# Nanobody substitutions against a bacterial DUF4180 domain-containing protein

Target, a bacterial DUF4180 domain-containing protein: MEIIEHSLKGIKVAEVISNEIIIQNLEDAIDLMGNIYYQGFDKLILYQKNITADFFDLKTKLAGDILQKFAQYQLPLIIIGDFSIYSSKSLNDFIYESNQGRQVRFQSSLNEALNVL

Starting nanobody, numbered sequentially along the chain: EVQLQESGGGLVQAGGSLRLSCAASGSNFSDLVSGWYRQAPGKQREVVAVILRNGSTNYVDSVKGRFTISRDNAKNTVYLQMNSLKPEDTAVYYCNVLVKGPTFKLEWGKGTLVTVSS

In silico complex, binder last:
Amino acid sequence: MEIIEHSLKGIKVAEVISNEIIIQNLEDAIDLMGNIYYQGFDKLILYQKNITADFFDLKTKLAGDILQKFAQYQLPLIIIGDFSIYSSKSLNDFIYESNQGRQVRFQSSLNEALNVL
Amino acid sequence: EVQLQESGGGLVQAGGSLRLSCAASGSNFSDLVSGWYRQAPGKQREVVAVILRNGSTNYVDSVKGRFTISRDNAKNTVYLQMNSLKPEDTAVYYCNVLVKGPTFKLEWGKGTLVTVSS
Repeated sequence: MEIIEHSLKGIKVAEVISNEIIIQNLEDAIDLMGNIYYQGFDKLILYQKNITADFFDLKTKLAGDILQKFAQYQLPLIIIGDFSIYSSKSLNDFIYESNQGRQVRFQSSLNEALNVL
Repeated sequence: EVQLQESGGGLVQAGGSLRLSCAASGSNFSDLVSGWYRQAPGKQREVVAVILRNGSTNYVDSVKGRFTISRDNAKNTVYLQMNSLKPEDTAVYYCNVLVKGPTFKLEWGKGTLVTVSS
């Protein structure tokens, strides 16, 4: 796992780069948040491919549990990926409503992710 | 609460080795991110080495290949093995640990002095 730092408007953003699944479960998410916090980052960018598919199945409740921890630890999250591949109405509604706030955002590219910081 | 005690500092000649220890009470290092920092006179405190919960390690470039961070879960202790020491490694060395509670909190040791003579 590599971390690329972006510094925008005095804010340090961690872009996590990996060929592996980084988040399989809630414990993995909390460990990542702790690592990012320890290194002094203010925000986190993750790629869809580095998150277990179970996150994107809302019946598992994994997304809710993980995102509650990001809110608890006050670490804004941006997930980069192709979300048009999902046909679930509940997931699409969740993504749309998440994108109206600042705690978690779903973006299609790094450029878009950096523009919403 | 977590309490940290560093040991193993001292005076050593250039090219020598030291092993720093950081013992924790009140919590287990196996569940924590921890690391070593150092502060030389007149300089800002800098990260030296970090060990993650999963055992992954990171180092500042100036110590790569010379310093090794490790953890002994049975002794609840984090170590910094410092080889091929240089005068520029002279500093007060601090360990810390990230505590996971309602918020994230860093707990610091009091430091141990390492002096490397030429």

None of these binders has been made or assayed, and every structure and binding effect described is a prediction.

## CDR3 at target G34 and Y37

Round 1 makes two substitutions in the binder's CDR3, L98->H and T103->N, and the variant scores far below the starting design. Originally L98 rests against target G34 and Y37, while T103 only grazes target Y73. The variant cannot be placed reliably on the target, so its contacts are unknown. Glycine has no side chain and leaves a patch of helix exposed, which plausibly suits leucine better than a polar ring, but either substitution could be responsible.

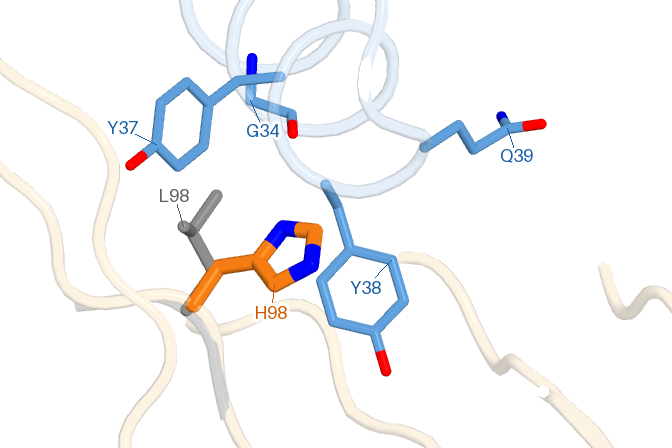
L98->H laid onto the earlier design's pose near target G34, Y37, Y38 and Q39, with the old side chain gray, the new one orange and target residues blue. Throughout, dashed lines are the polar contacts of just the one model drawn; the text counts only contacts that most of the models share.

## CDR1 and CDR2 around target N35

Round 2 tries V33->L in CDR1, and predicted binding is essentially unchanged. Valine touches target Y38, and the longer leucine reaches target N35 as well. The binder's framework Y37 also gains a hydrogen bond to the backbone of target Y38. These additions bring no clear benefit, so the starting design remains the running best.

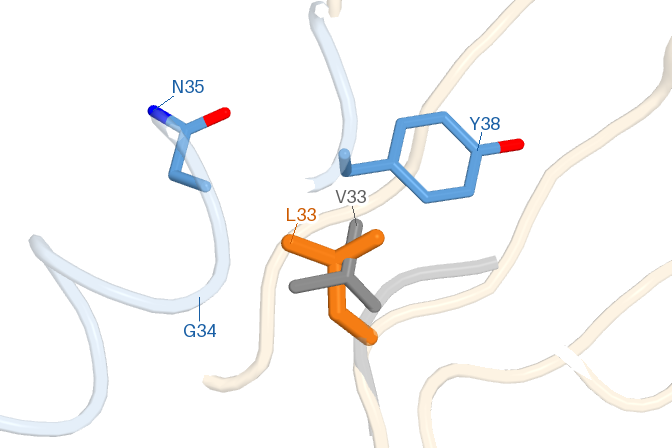
V33->L beside target G34, N35 and Y38.

In round 3, L52->Q in CDR2 scores level with the running best and is not kept. Leucine and glutamine both lie against target N35, and the new amide finds no steady hydrogen bond. The position seems to accept either a greasy or a polar side chain of about this size.

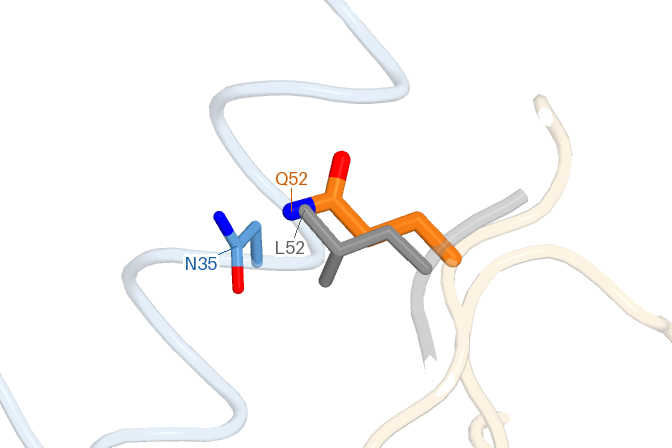
L52->Q beside target N35.

Round 4 pairs V33->L with N58->Q in CDR2, and predicted binding is stronger. L33 again touches target N35 and Y38. N58 has no lasting contact with the target, whereas glutamine, one carbon longer, hydrogen bonds to target N35 and Q39. Elsewhere, binder W36 and Y37 gain hydrogen bonds with target Y38, and binder R53 shifts its close contact from target D31 to E27.

Since V33->L alone makes no difference, the gain points to Q58, at least alongside L33. Its extra reach probably lets it pair with the two target amides. Both substitutions enter the running best.

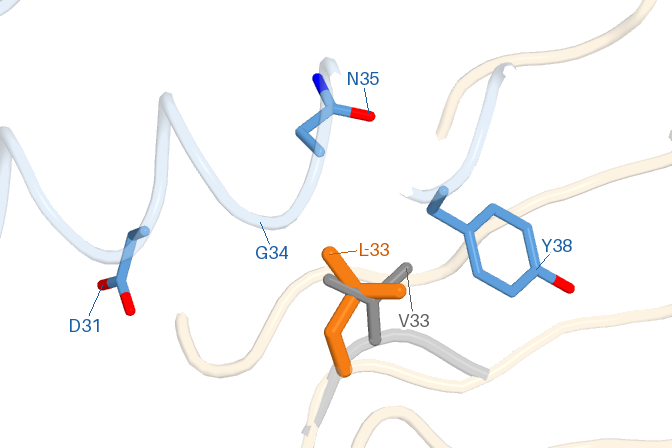
V33->L with target D31, G34, N35 and Y38.

## The CDR3 aromatic at target M33, Y37 and Y73

With N96->F and F104->N, both in CDR3, round 5 falls far below the running best. N96 normally lies against target Y38 and hydrogen bonds to it. F104 nestles among target M33, G34, Y37 and Y73, and makes a backbone hydrogen bond with that Y37. No dependable complex emerges for the variant. Phenylalanine cannot supply the side-chain hydrogen bond at 96, and asparagine is small and polar for the hydrophobic site at 104, so either could account for the loss.

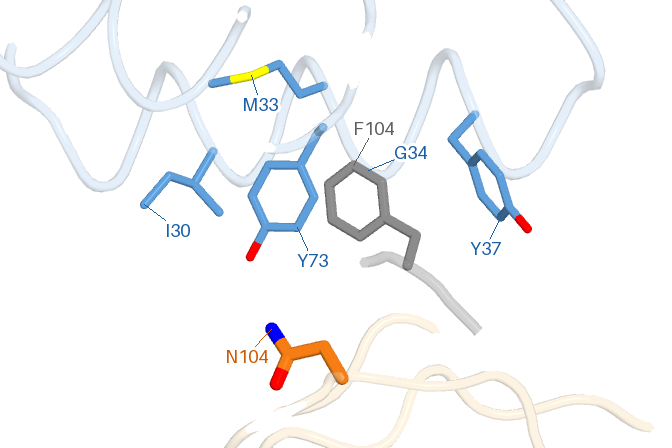
F104->N laid onto the earlier design's pose among target I30, M33, G34, Y37 and Y73.

Round 6 combines R53->Y in CDR2 with F104->W, and predicted binding is much weaker. In the running best, R53 forms salt bridges with target E27 and D31, which a neutral tyrosine cannot make. Tryptophan keeps position 104 aromatic but may be too bulky for the site. The variant's placement is too uncertain to show its contacts, and the two effects cannot be separated.

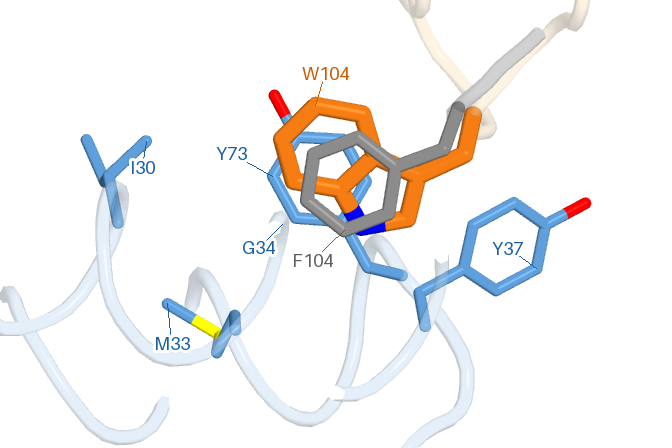
F104->W among target I30, M33, G34, Y37 and Y73.

L33->I and F104->Y make up round 7, which also scores far below the running best. Y104 keeps the phenylalanine's contacts and adds hydrogen bonds to the backbone of target I30 and G34. I33 still touches target Y38 but trades N35 for G34. Meanwhile, binder K100 loses its salt bridge to target D31, and binder R53 loses its close fit against target E27.

Fitting the hydroxyl or the branched isoleucine may displace the neighbouring loops, though neither is tested alone. New hydrogen bonds at one position do not guarantee a better interface overall.

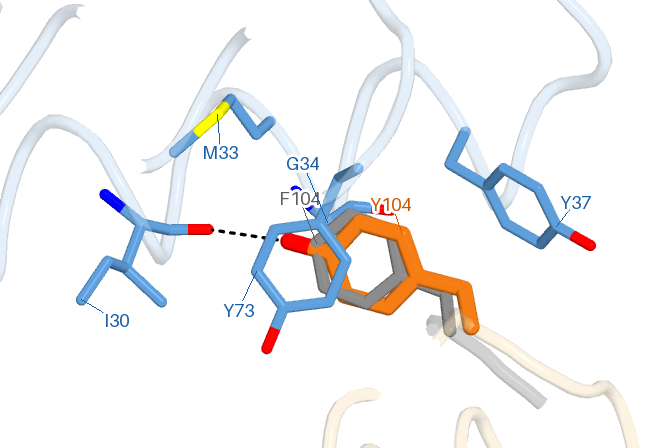
F104->Y among target I30, M33, G34, Y37 and Y73.

## CDR1 and the binder residues near target Y38

Round 8 introduces L32->K in CDR1, and the variant scores above the running best, which it replaces. Neither leucine nor lysine makes a steady contact with the target. The only gain is that binder R53 once more lies closely against target D31. Lysine may suit an exposed position better, or its charge may complement target E27 and D31 from a distance, but the contacts do not settle the cause.

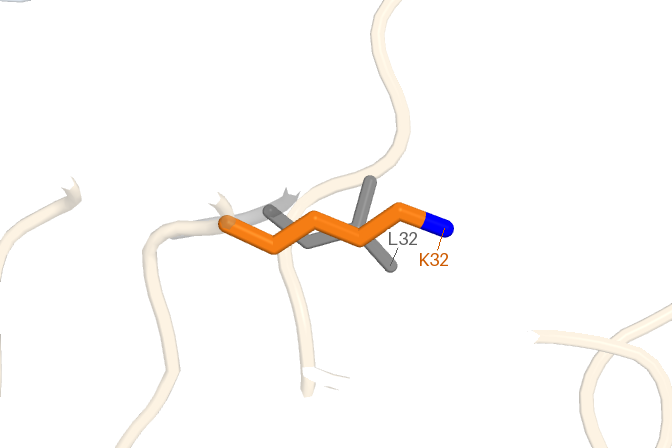
L32->K, with no target residue close enough to be drawn.

Round 9 brings V50->A in CDR2 together with L98->F, and predicted binding drops sharply. V50 is one of the side chains surrounding target Y38, and L98 covers target G34 and Y37. The variant has no trustworthy bound arrangement. Alanine could leave a gap beside the tyrosine, while phenylalanine could crowd the helix. A hydrophobic replacement may still need the right size and shape.

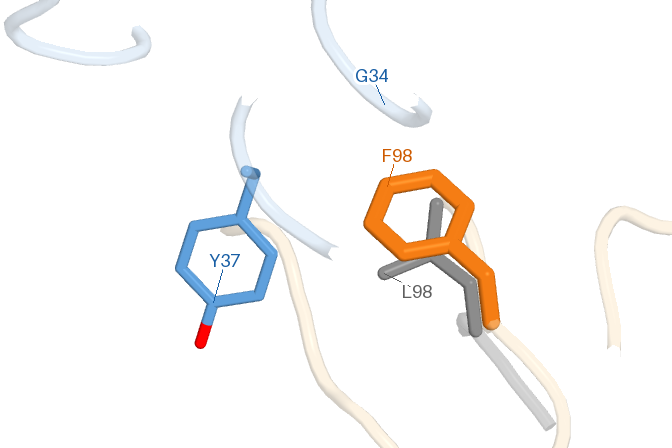
L98->F against target G34 and Y37.

In round 10, G35->A in CDR1 and L98->Q score far below the running best. Binder G35 sits at the edge of contact with target Y38, where even an added methyl group might get in the way. Glutamine puts a polar amide where leucine meets target G34 and Y37. Both explanations remain inferences, because the model cannot settle on how this variant binds.

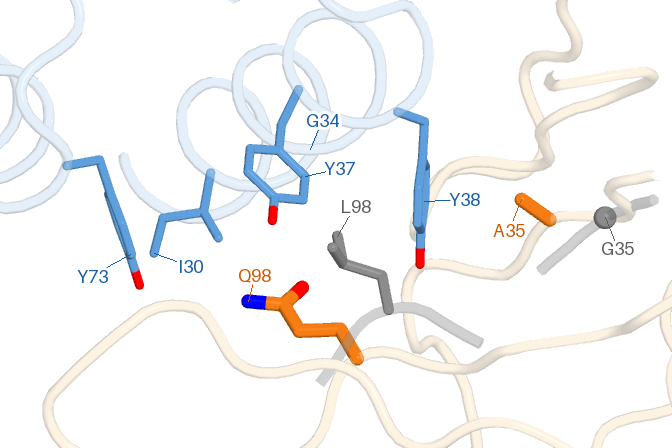
L98->Q and G35->A near target I30, G34, Y37, Y38 and Y73.

Round 11 tests L33->T alone, and predicted binding is much weaker. Threonine keeps the contact with target Y38 but no longer reaches N35, and binder G101 loses its backbone hydrogen bond to target Q72. Shorter reach is an incomplete explanation, since valine also misses N35 and scores level with leucine in round 2. Threonine is shaped like valine but carries a hydroxyl, which suggests that polarity is unwelcome beside the target's ring.

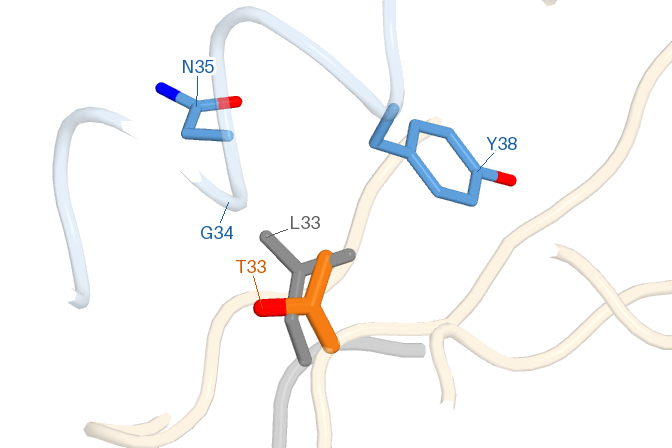
L33->T beside target G34, N35 and Y38.

For round 12 the substitutions are G35->D and F104->M, and the pair lands far below the running best. No reliable complex is predicted. Aspartate brings bulk and charge to a position that only skims target Y38. Methionine is hydrophobic but lacks the flat ring that F104 sets among target M33, G34, Y37 and Y73. Either could be costly.

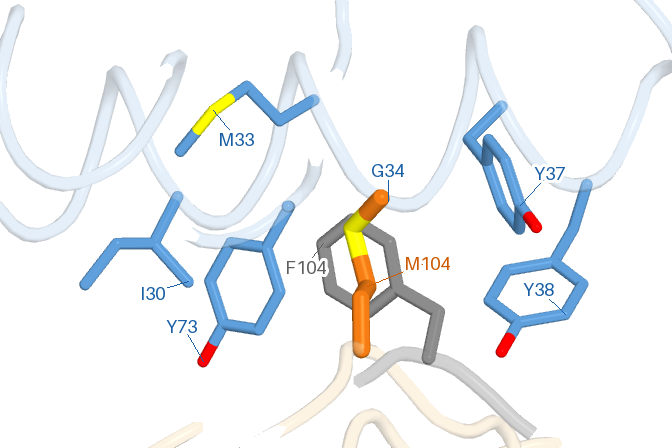
F104->M among target I30, M33, G34, Y37, Y38 and Y73.

## The rim of the interface and the length of CDR3

Round 13 makes K100->R and T103->R in CDR3, and predicted binding is stronger. K100 lies against target I30 and forms a salt bridge with target D31. Arginine keeps both and adds a salt bridge to target E27, probably because its broad guanidinium group can span the two acids. At 103, threonine only brushes target Y73, while arginine reaches out to hydrogen bond with target Q74.

Each substitution adds a contact, so the gain cannot be assigned to just one. Both are carried into the running best.

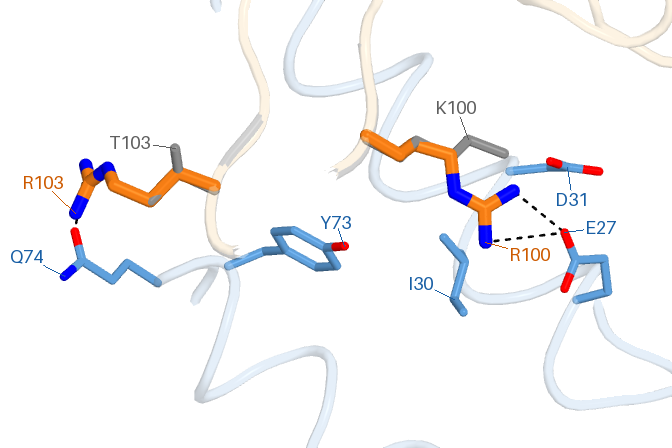
K100->R and T103->R with target E27, I30, D31, Y73 and Q74.

S34->T in CDR1 and K105->R in CDR3 leave round 14 about even with the running best. Serine and threonine both have only marginal contact with target Y38, as lysine and arginine do with target Y37. Binder L106 gains a contact with target Y37, to no clear effect. These conservative substitutions seem too peripheral to matter, and neither is kept.

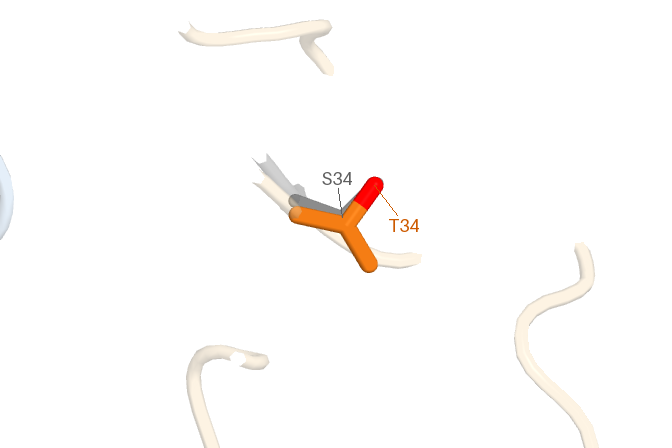
S34->T, with no target residue near enough to be drawn.

Round 15 tries L98->M and L106->R in CDR3, and the variant scores far below the running best. The two leucines cover neighbouring parts of the helix, L98 at target G34 and Y37, and L106 at target Y38. The variant's position on the target is left unresolved. Flexible methionine may fit less snugly, and arginine brings a charge into a hydrophobic contact. Unlike R100, it would replace a residue with no acidic partner.

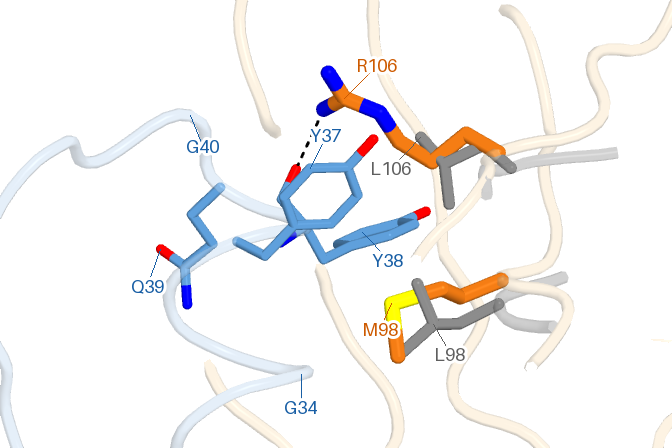
L98->M and L106->R near target G34, Y37, Y38, Q39 and G40.

In round 16, D31->G in the binder's CDR1 accompanies K105->R, and predicted binding holds steady. Binder position 31 makes no lasting contact as either aspartate or glycine. R105 stays at the fringe of target Y37, which binder L106 again touches. Removing a negative charge brings no evident gain here, so a more positive binder is not automatically favored. The running best stands.

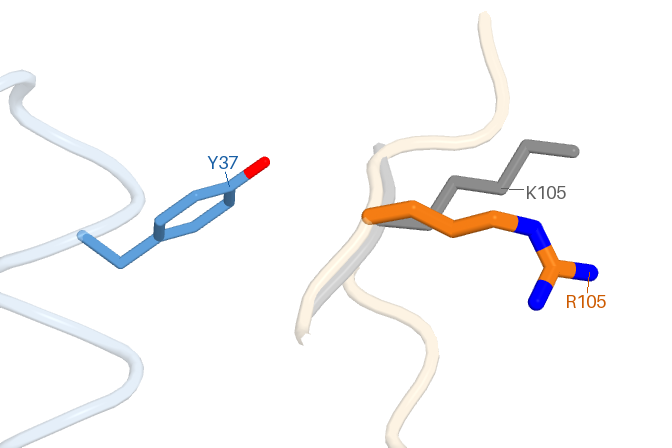
K105->R near target Y37.

Round 17 applies K105->R by itself, and the score is again about the same. Arginine, like lysine, hardly meets target Y37. The contact between binder L106 and that tyrosine reappears, tying it to this substitution. The result also suggests that S34->T and D31->G are close to neutral. K105->R is not adopted.

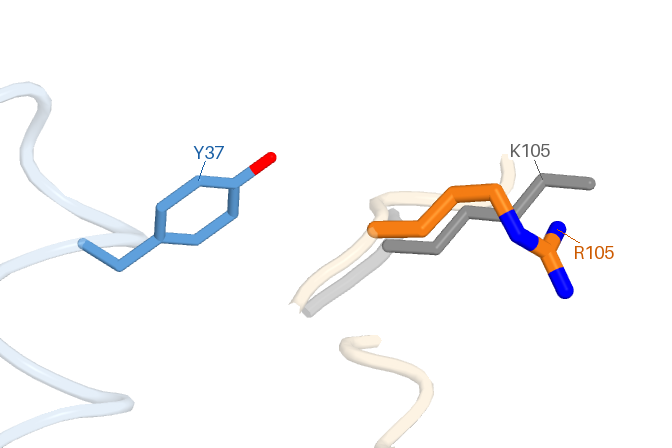
K105->R and the nearby target Y37.

## The whole interface

The best design overall comes from round 13 and carries L32->K, V33->L, N58->Q, K100->R and T103->R. It scores far above the starting nanobody, and its interface is predicted with confidence.

Final sequence: EVQLQESGGGLVQAGGSLRLSCAASGSNFSDKLSGWYRQAPGKQREVVAVILRNGSTQYVDSVKGRFTISRDNAKNTVYLQMNSLKPEDTAVYYCNVLVRGPRFKLEWGKGTLVTVSS

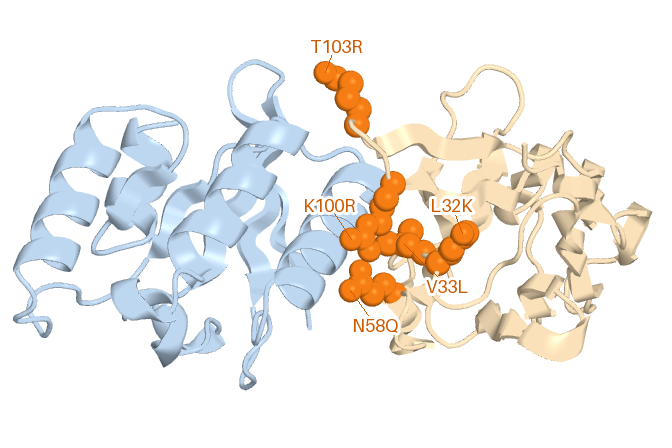
The final complex, with the target pale blue, the binder pale orange and the side chains that differ from the start shown as orange spheres.

The predictions favor a close-fitting, largely hydrophobic center. Target Y38 is surrounded by binder L33, Y37, V47, V50, N96 and L106, with hydrogen bonds from N96, Y37 and the backbone of W36. Binder L98 covers target G34 and Y37, and F104 sits among target M33, G34, Y37 and Y73. Every variant that alters 98 or 104 scores far lower, though always with a second substitution, so leucine and phenylalanine are the safest choices. The same caveat applies to keeping G35, V50, R53, N96 and L106. At 33, leucine or valine serves, and threonine is best avoided.

Around that center, the predictions favor long polar side chains with specific partners: R53 and R100 for target E27 and D31, Q58 for target N35 and Q39, and R103 for target Q74. The backbone of binder G101 and P102 adds hydrogen bonds to target Q72 and Y73, and lysine is preferred to leucine at 32 despite making no steady contact. Binder positions 31, 34, 52 and 105 tolerate the substitutions tried. The modelled gains come from substitutions at the rim, while those that resize the central side chains or add polarity among them mostly accompany large predicted losses.